Designing a minibinder for a Streptomyces dioxygenase family protein

The target is a 2,4'-dihydroxyacetophenone dioxygenase family protein from Streptomyces.

Target sequence: MSSAQGPVIPETALVPPEIAVAAVPEDDRVWVPQASGVWFRPLMFNTVTGQWCNLLKVTRAGIVSRHRHPGAVFGYVLKGKWYYYEHEWVAEAGHFVYEPPGEIHTLAVPEDCPEMITFFNISGAMAYVDETGVQTGYEDTFTKISMCRDHYRRNGLGASYVEQFIR

Starting minibinder, 66 residues: MRVEDMTPEERVRYAEENADYMTPMDRGLFYLLKSMGESGKGLSPREQENLAEIVEMIAEPLKAQQ

The site consists mainly of strands and loops. The target's Val38, Ile63, Val64 and Tyr128 offer hydrophobic surface, while its Ser36, Arg60, Glu111 and Glu131 offer polar and charged partners. The binder meets them chiefly through helices 2 and 3.

Every structure and binding outcome here comes from computation rather than experiment. Each variant changes the parent, meaning the best binder so far, and its changes carry forward only if it becomes the new parent.

1. Problem: If M25I/D26Q/M36F is the only difference from the starting design, does predicted binding stay the same? Solution: No, it falls sharply. In the parent, Met25 nestles among the target's Val38, Val64 and Tyr128, Asp26 hydrogen-bonds to the backbone of target Ser36, and Met36 touches target Ile63 and Glu131. The variant cannot be placed reliably. Branched isoleucine may fit poorly where flexible methionine sits, but any of these helix 2 changes could be responsible.

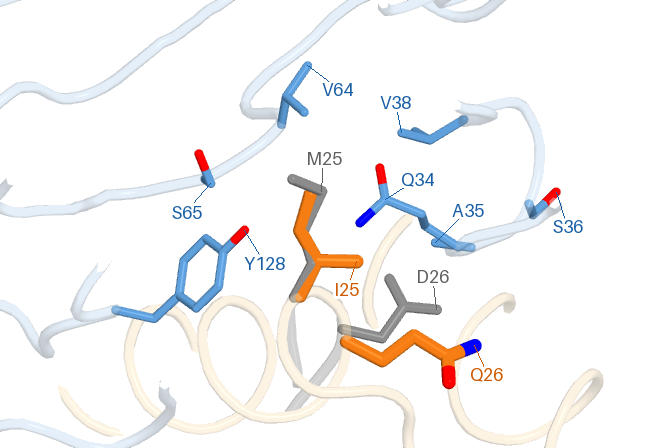
M25I and D26Q near target Ser36, Val38, Val64 and Tyr128, with old side chains gray, new ones orange and target residues blue. In every panel, a dashed line is a polar contact in that particular model; the text counts only contacts that most of the models share.

2. Problem: Is L32E/E53D harmful or helpful to the modelled complex? Solution: Harmful. Binder Glu32 keeps leucine's contacts with target Ile63 and Arg66 but loses Asp130 and Glu131, plausibly through repulsion between acids. On helix 3, the shorter Asp53 gives up the salt bridge to target Arg60, which pairs with binder Asp26 instead.

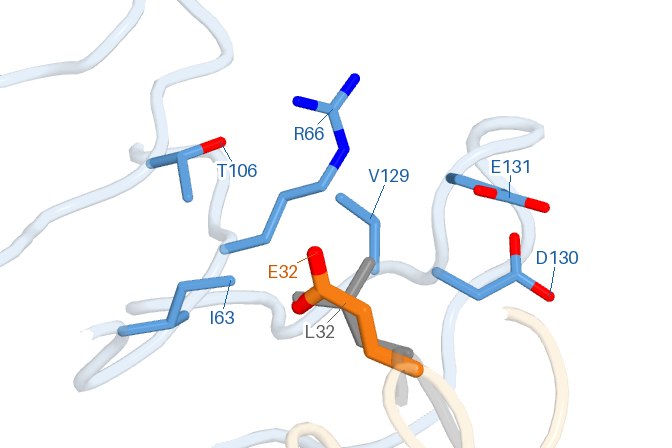
L32E among target Ile63, Arg66, Asp130 and Glu131.

3. Problem: How would you characterise the impact of E16Q/E47D/E53L on the bound state? Solution: It is predicted to be stabilised, and this variant becomes the parent. Binder position 53 trades its salt bridge with target Arg60 for a hydrogen bond from its own backbone to target Ser36. Binder Asp26 also gains a hydrogen bond to that serine, so leucine may let the loop settle closer. Binder position 16 has no lasting contact and 47 only grazes the target, though neither can be ruled out.

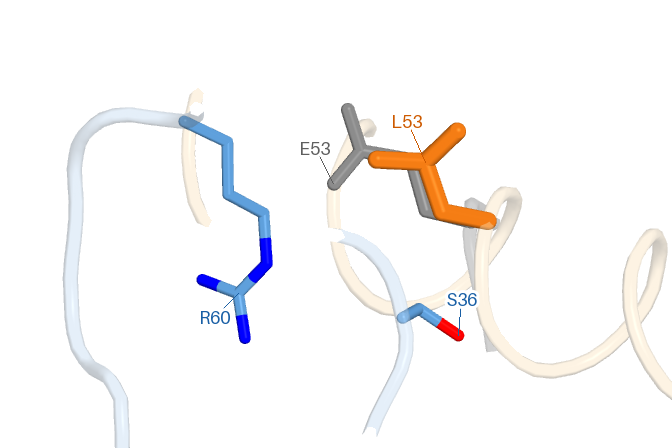
E53L beside target Ser36 and Arg60.

4. Problem: What is the binding outcome of Y31R/R46E/N50L? Solution: A large predicted reduction. Binder Arg46, on helix 3, lies against target Ala61 and Gly62 and pairs with Glu111; glutamate loses these contacts and brings a like charge. Binder Leu50 adds packing but cannot make asparagine's hydrogen bond to the backbone of target Ala61. Binder Arg31 still reaches target Thr136, making the helix 3 losses the likelier cause.

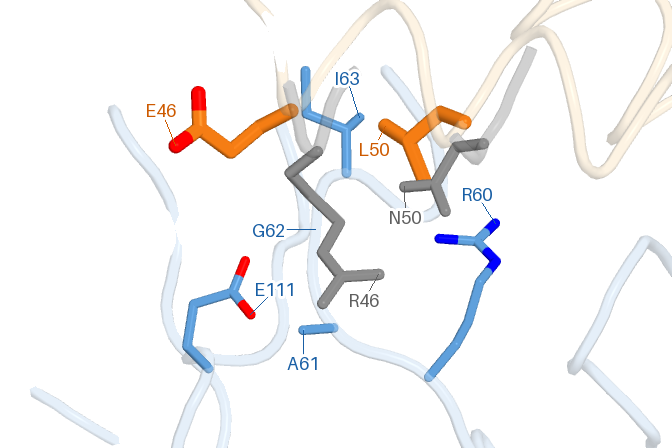
N50L and R46E near target Arg60, Ala61, Gly62 and Glu111.

5. Problem: With E4A/P61E, is binding tightened or loosened? Solution: Tightened, according to the prediction, and both changes join the parent. Binder Pro61 has no lasting contact, whereas Glu61 forms a salt bridge with target Arg154. Removing proline may also steady helix 3, where the backbone of Ile54 now hydrogen-bonds to target Ser36. Binder position 4 stays out of the interface.

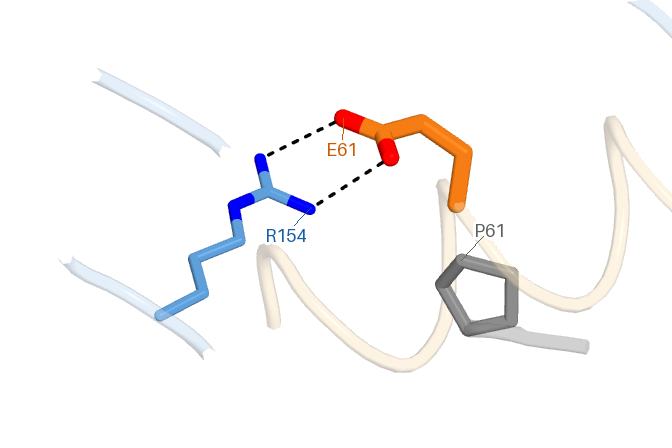
P61E beside target Arg154, with the old binder laid onto the new pose.

6. Problem: Does Y31F/L32K/E61F help or harm the complex? Solution: It is predicted to harm it. Binder Phe61 rests against target Arg154 but cannot form the salt bridge. Binder Lys32 keeps target Ile63 while losing Arg66 and Glu131, perhaps because the arginine repels it. Binder Phe31 preserves tyrosine's contact with target Thr136 and seems the mildest change.

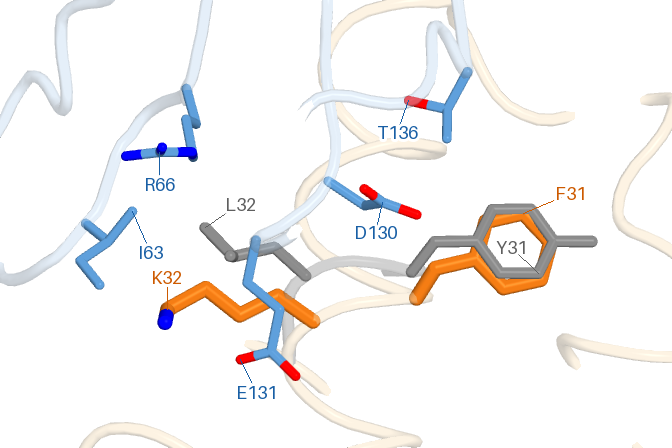
L32K and Y31F near target Ile63, Arg66, Glu131 and Thr136.

7. Problem: If the parent takes on L29Q/S35E/R46K, is predicted binding unchanged? Solution: No, it decreases greatly. Binder Gln29 exchanges leucine's hydrophobic contact with target Ile63 for a hydrogen bond to its backbone, and binder Leu32 and Met36 lose that isoleucine too. Binder Ser35, a hydrogen-bond partner of target Glu131, becomes an acid close to both Asp130 and Glu131. Binder Lys46 misses the salt bridge to target Glu111. Each could contribute.

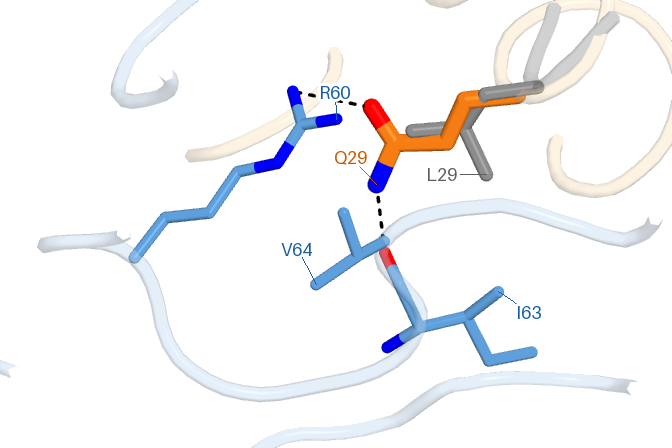
L29Q beside target Arg60, Ile63 and Val64.

8. Problem: What does L29Q/L53I/Q65M do to the modelled bound state? Solution: It strongly destabilises it. Binder Gln29 hydrogen-bonds to target Arg60 and the Ile63 backbone, again at the expense of hydrophobic packing. Target Ser36 loses hydrogen bonds with binder positions 26, 53 and 54, possibly because the branching of Ile53 shifts the fit. Binder Met65 loses only a glancing contact with target Arg154.

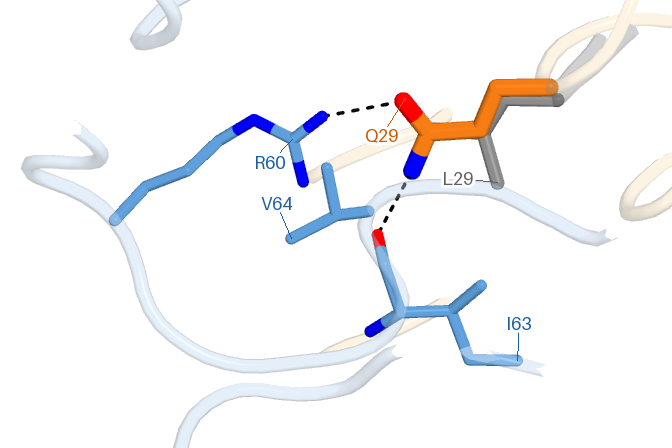
L29Q with target Arg60, Ile63 and Val64.

9. Problem: What happens to binding with L32R/M36N/L53N? Solution: A steep drop is predicted. Binder Arg32 gains a salt bridge to target Glu131, but binder Ser35 loses its hydrogen bond there. Binder Asn36 abandons methionine's contact with target Ile63, and the binder backbone at 53 and 54 releases target Ser36. The new charge pair apparently cannot make up for these losses.

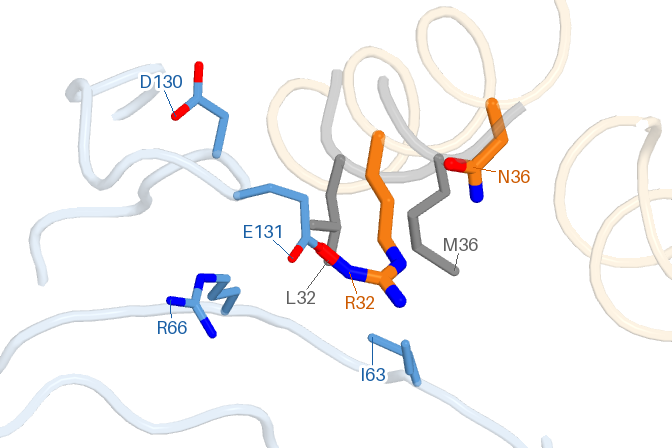
L32R and M36N near target Ile63, Arg66 and Glu131.

10. Problem: Does P24A/Q65S tighten or loosen predicted binding? Solution: It loosens it greatly, leaving no dependable bound arrangement. In the parent, Pro24 begins helix 2 against target Tyr128, Gly137 and Glu139, while Gln65 only brushes target Arg154. The proline is the likelier loss, since its ring can both pack against tyrosine and fix the start of a helix.

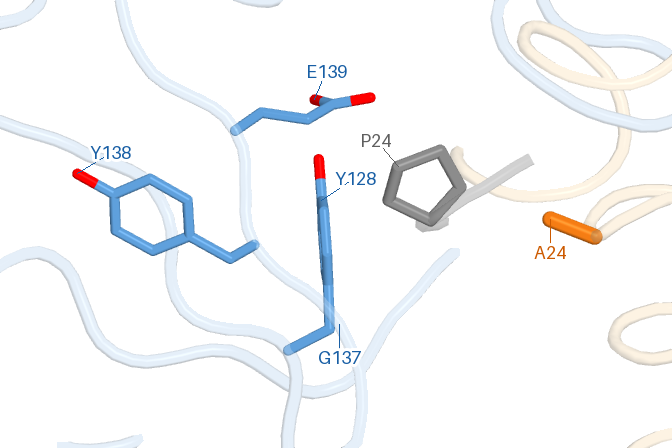
P24A near target Tyr128, Gly137 and Glu139, with the variant laid onto the parent's pose.

11. Problem: With S44T/A59Q/Q65R as the only difference, does predicted binding stay level? Solution: No, it increases, and this variant becomes the parent. Binder positions 44 and 59 have no lasting target contact before or after. Binder Arg65 sits near target Arg154, a normally unfavourable meeting of like charges. Binder Leu53 gains packing against target Arg60, but the contacts do not clearly explain the improvement.

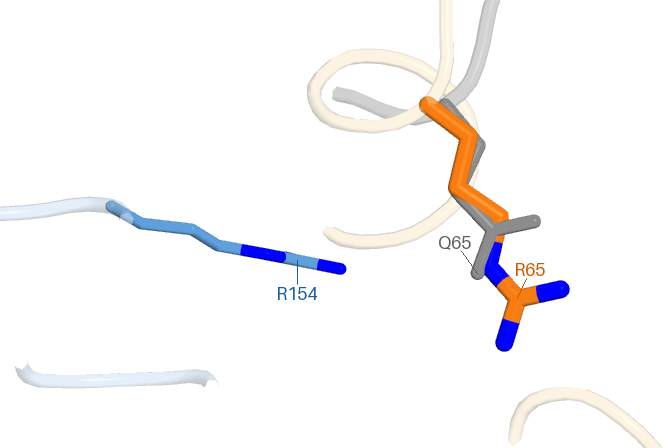
Q65R beside target Arg154.

12. Problem: Is D47E/E61P helpful or harmful to the modelled complex? Solution: Very harmful. Both changes restore starting residues. Either acid at binder position 47 merely skims target Ile63, whereas proline at 61 removes the salt bridge to target Arg154 and may distort helix 3. The backbone of binder Leu53 also loses its bond to target Ser36.

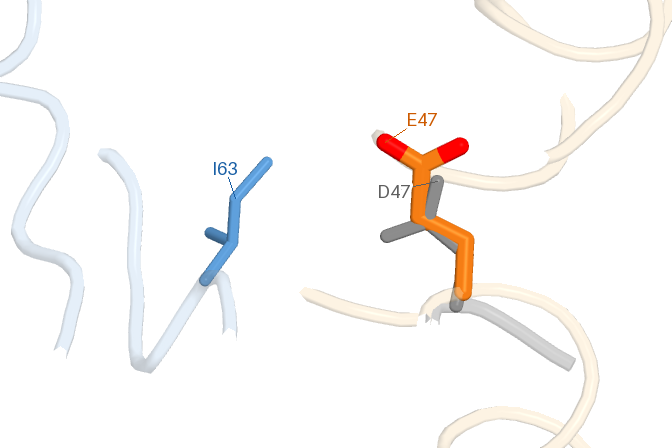
D47E beside target Ile63.

13. Problem: How does P24Y/D26W/N50L affect the bound state? Solution: Severe destabilisation is predicted, and the binder's placement becomes uncertain. Large aromatics replace binder Pro24, which fits against target Tyr128, and binder Asp26, which hydrogen-bonds to target Ser36. Leucine also lacks the amide that binder Asn50 offers to target Ala61. Crowding and lost hydrogen bonds are both plausible causes.

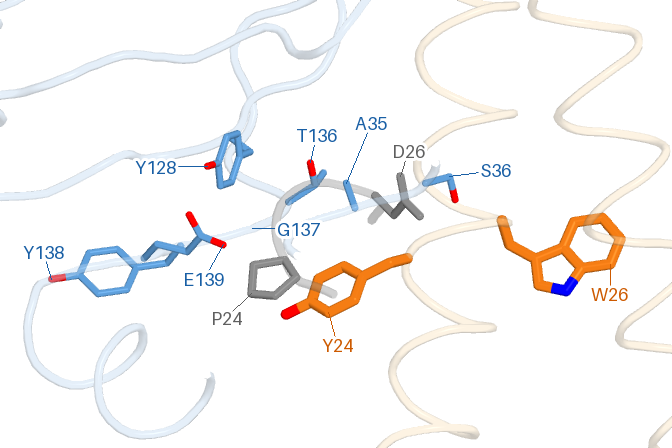
P24Y and D26W near target Ser36, Tyr128 and Glu139, with the variant laid onto the parent's pose.

14. Problem: What is the binding outcome of L32F/R46P/L53V? Solution: A large computed reduction. Binder Phe32 keeps leucine's partners and adds target Thr106, although binder Met36 loses target Ile63. Binder Pro46 cannot form the salt bridge with target Glu111, and binder Val53 touches target Ser36 without the backbone hydrogen bond. These losses seem to outweigh the added packing.

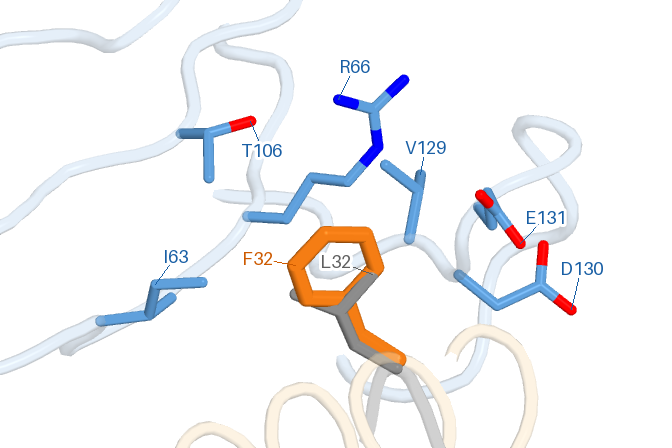
L32F among target Ile63, Arg66, Thr106 and Glu131.

15. Problem: With Y31H/R46K/E61Q, is predicted binding tighter or looser? Solution: Much looser. Binder His31 still meets target Thr136, but the salt bridges to target Glu111 and Arg154 both disappear. Binder Gln61 lacks the charge, and Lys46, though positive, may lack arginine's reach and broad hydrogen-bonding tip.

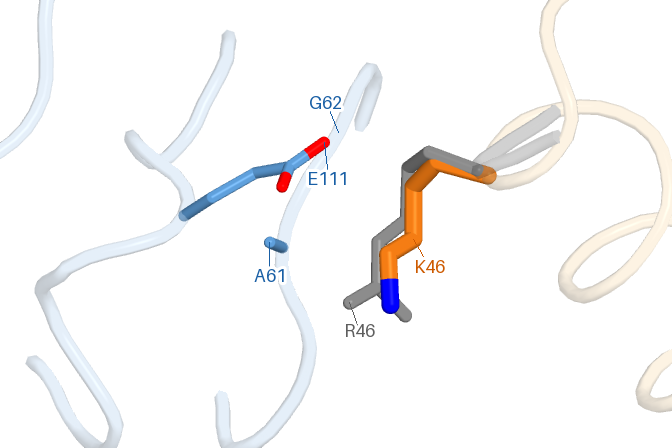
R46K beside target Ala61, Gly62 and Glu111.

16. Problem: If only L29P/S35N separates variant from parent, does binding remain the same? Solution: No, it is expected to decrease. Binder Pro29 keeps target Ile63 and adds Val64 and Ser65, but proline inside helix 2 probably strains it. Along that helix, Met25 loses target Val64, Leu32 loses target Arg66 and Asp130, and Asn35 lacks serine's hydrogen bond to target Glu131.

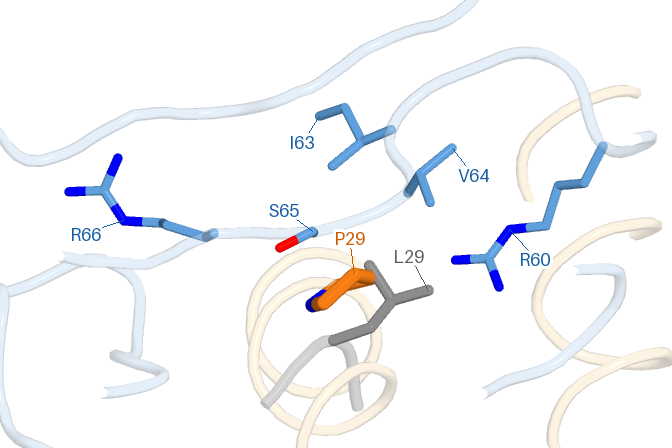
L29P near target Ile63, Val64 and Ser65.

17. Problem: Does L32I/E61Q harm or help the modelled complex? Solution: It harms it. Binder Ile32 keeps target Arg66 and Asp130 but loses Ile63 and Glu131, suggesting that shape matters as well as hydrophobicity. Neutral Gln61 on the binder again gives up target Arg154, and binder Lys41 loses its salt bridge to target Glu131, so the cause may be shared.

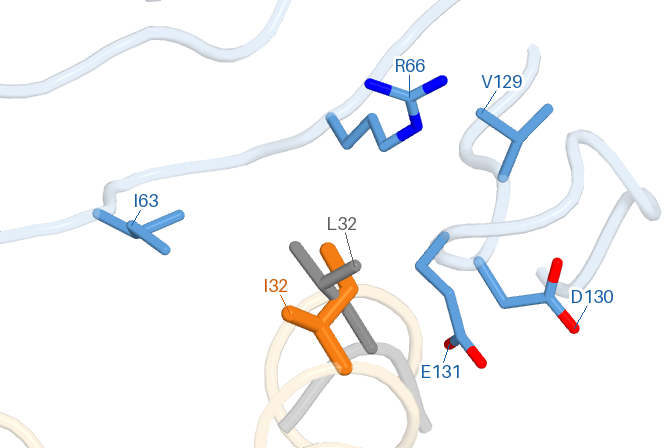
L32I among target Ile63, Arg66, Asp130 and Glu131.

18. Problem: What is the impact of P24H/D47F on the bound state? Solution: It is heavily destabilised in the prediction, with no trustworthy arrangement to inspect. Binder Asp47 scarcely reaches target Ile63, so replacing binder Pro24 beside target Tyr128 and Glu139 is the stronger suspect. A clash from the bulky phenylalanine remains possible.

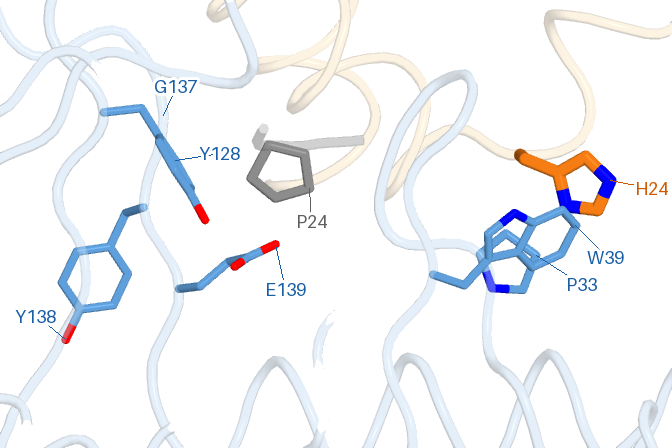
P24H near target Tyr128 and Glu139, with the variant laid onto the parent's pose.

19. Problem: What does R27Y/S35Y/R46V mean for binding? Solution: A large predicted reduction. In the parent, Arg27 leans on target Thr136, Ser35 hydrogen-bonds to target Glu131, and Arg46 pairs with target Glu111. Valine cannot supply that charge, and the tyrosines may crowd the interface, but the variant's position is too uncertain to tell.

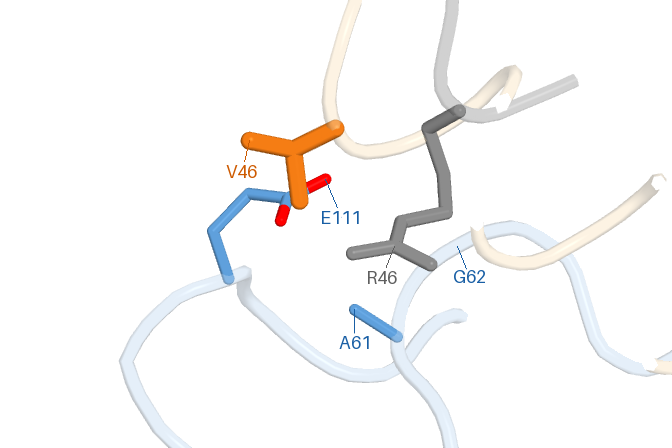
R46V near target Ala61, Gly62 and Glu111, with the variant laid onto the parent's pose.

The best design is variant 11, which combines E16Q/E47D/E53L, E4A/P61E and S44T/A59Q/Q65R. Its interface is confidently modelled, and it is predicted to bind far better than the start.

Final sequence: MRVADMTPEERVRYAQENADYMTPMDRGLFYLLKSMGESGKGLTPRDQENLALIVEMIQEELKARQ

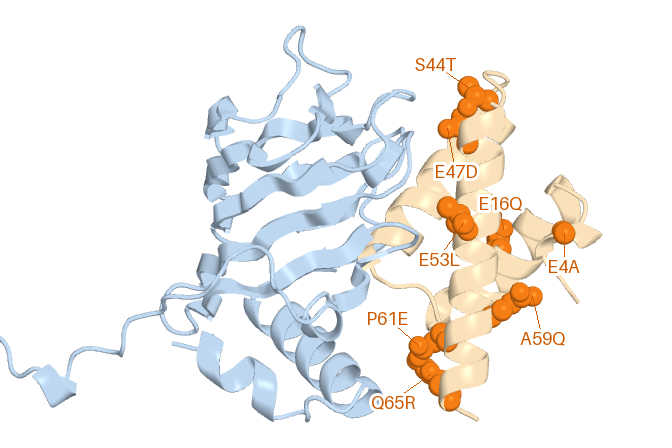
The final complex, with the target pale blue, the binder pale orange and side chains that differ from the start as orange spheres.

Because every variant combines changes, the preferences at single positions are inferences. On binder helix 2, the predictions favour Pro24 against target Tyr128, flexible Met25 in the hydrophobic patch, and Asp26 hydrogen-bonding to target Ser36. They also favour the binder's nonpolar Leu29, Leu32 and Met36 around target Ile63, and its small, polar Ser35 beside target Glu131.

On helix 3, they favour Arg46 and Glu61 as partners for target Glu111 and Arg154 respectively, Asn50 for the backbone of target Ala61, and Leu53 beside target Ser36 and Arg60. They disfavour replacing binder Pro24, placing proline at 29 or 61, putting polar or charged residues in place of those covering target Ile63, and exchanging binder Arg46 even for lysine.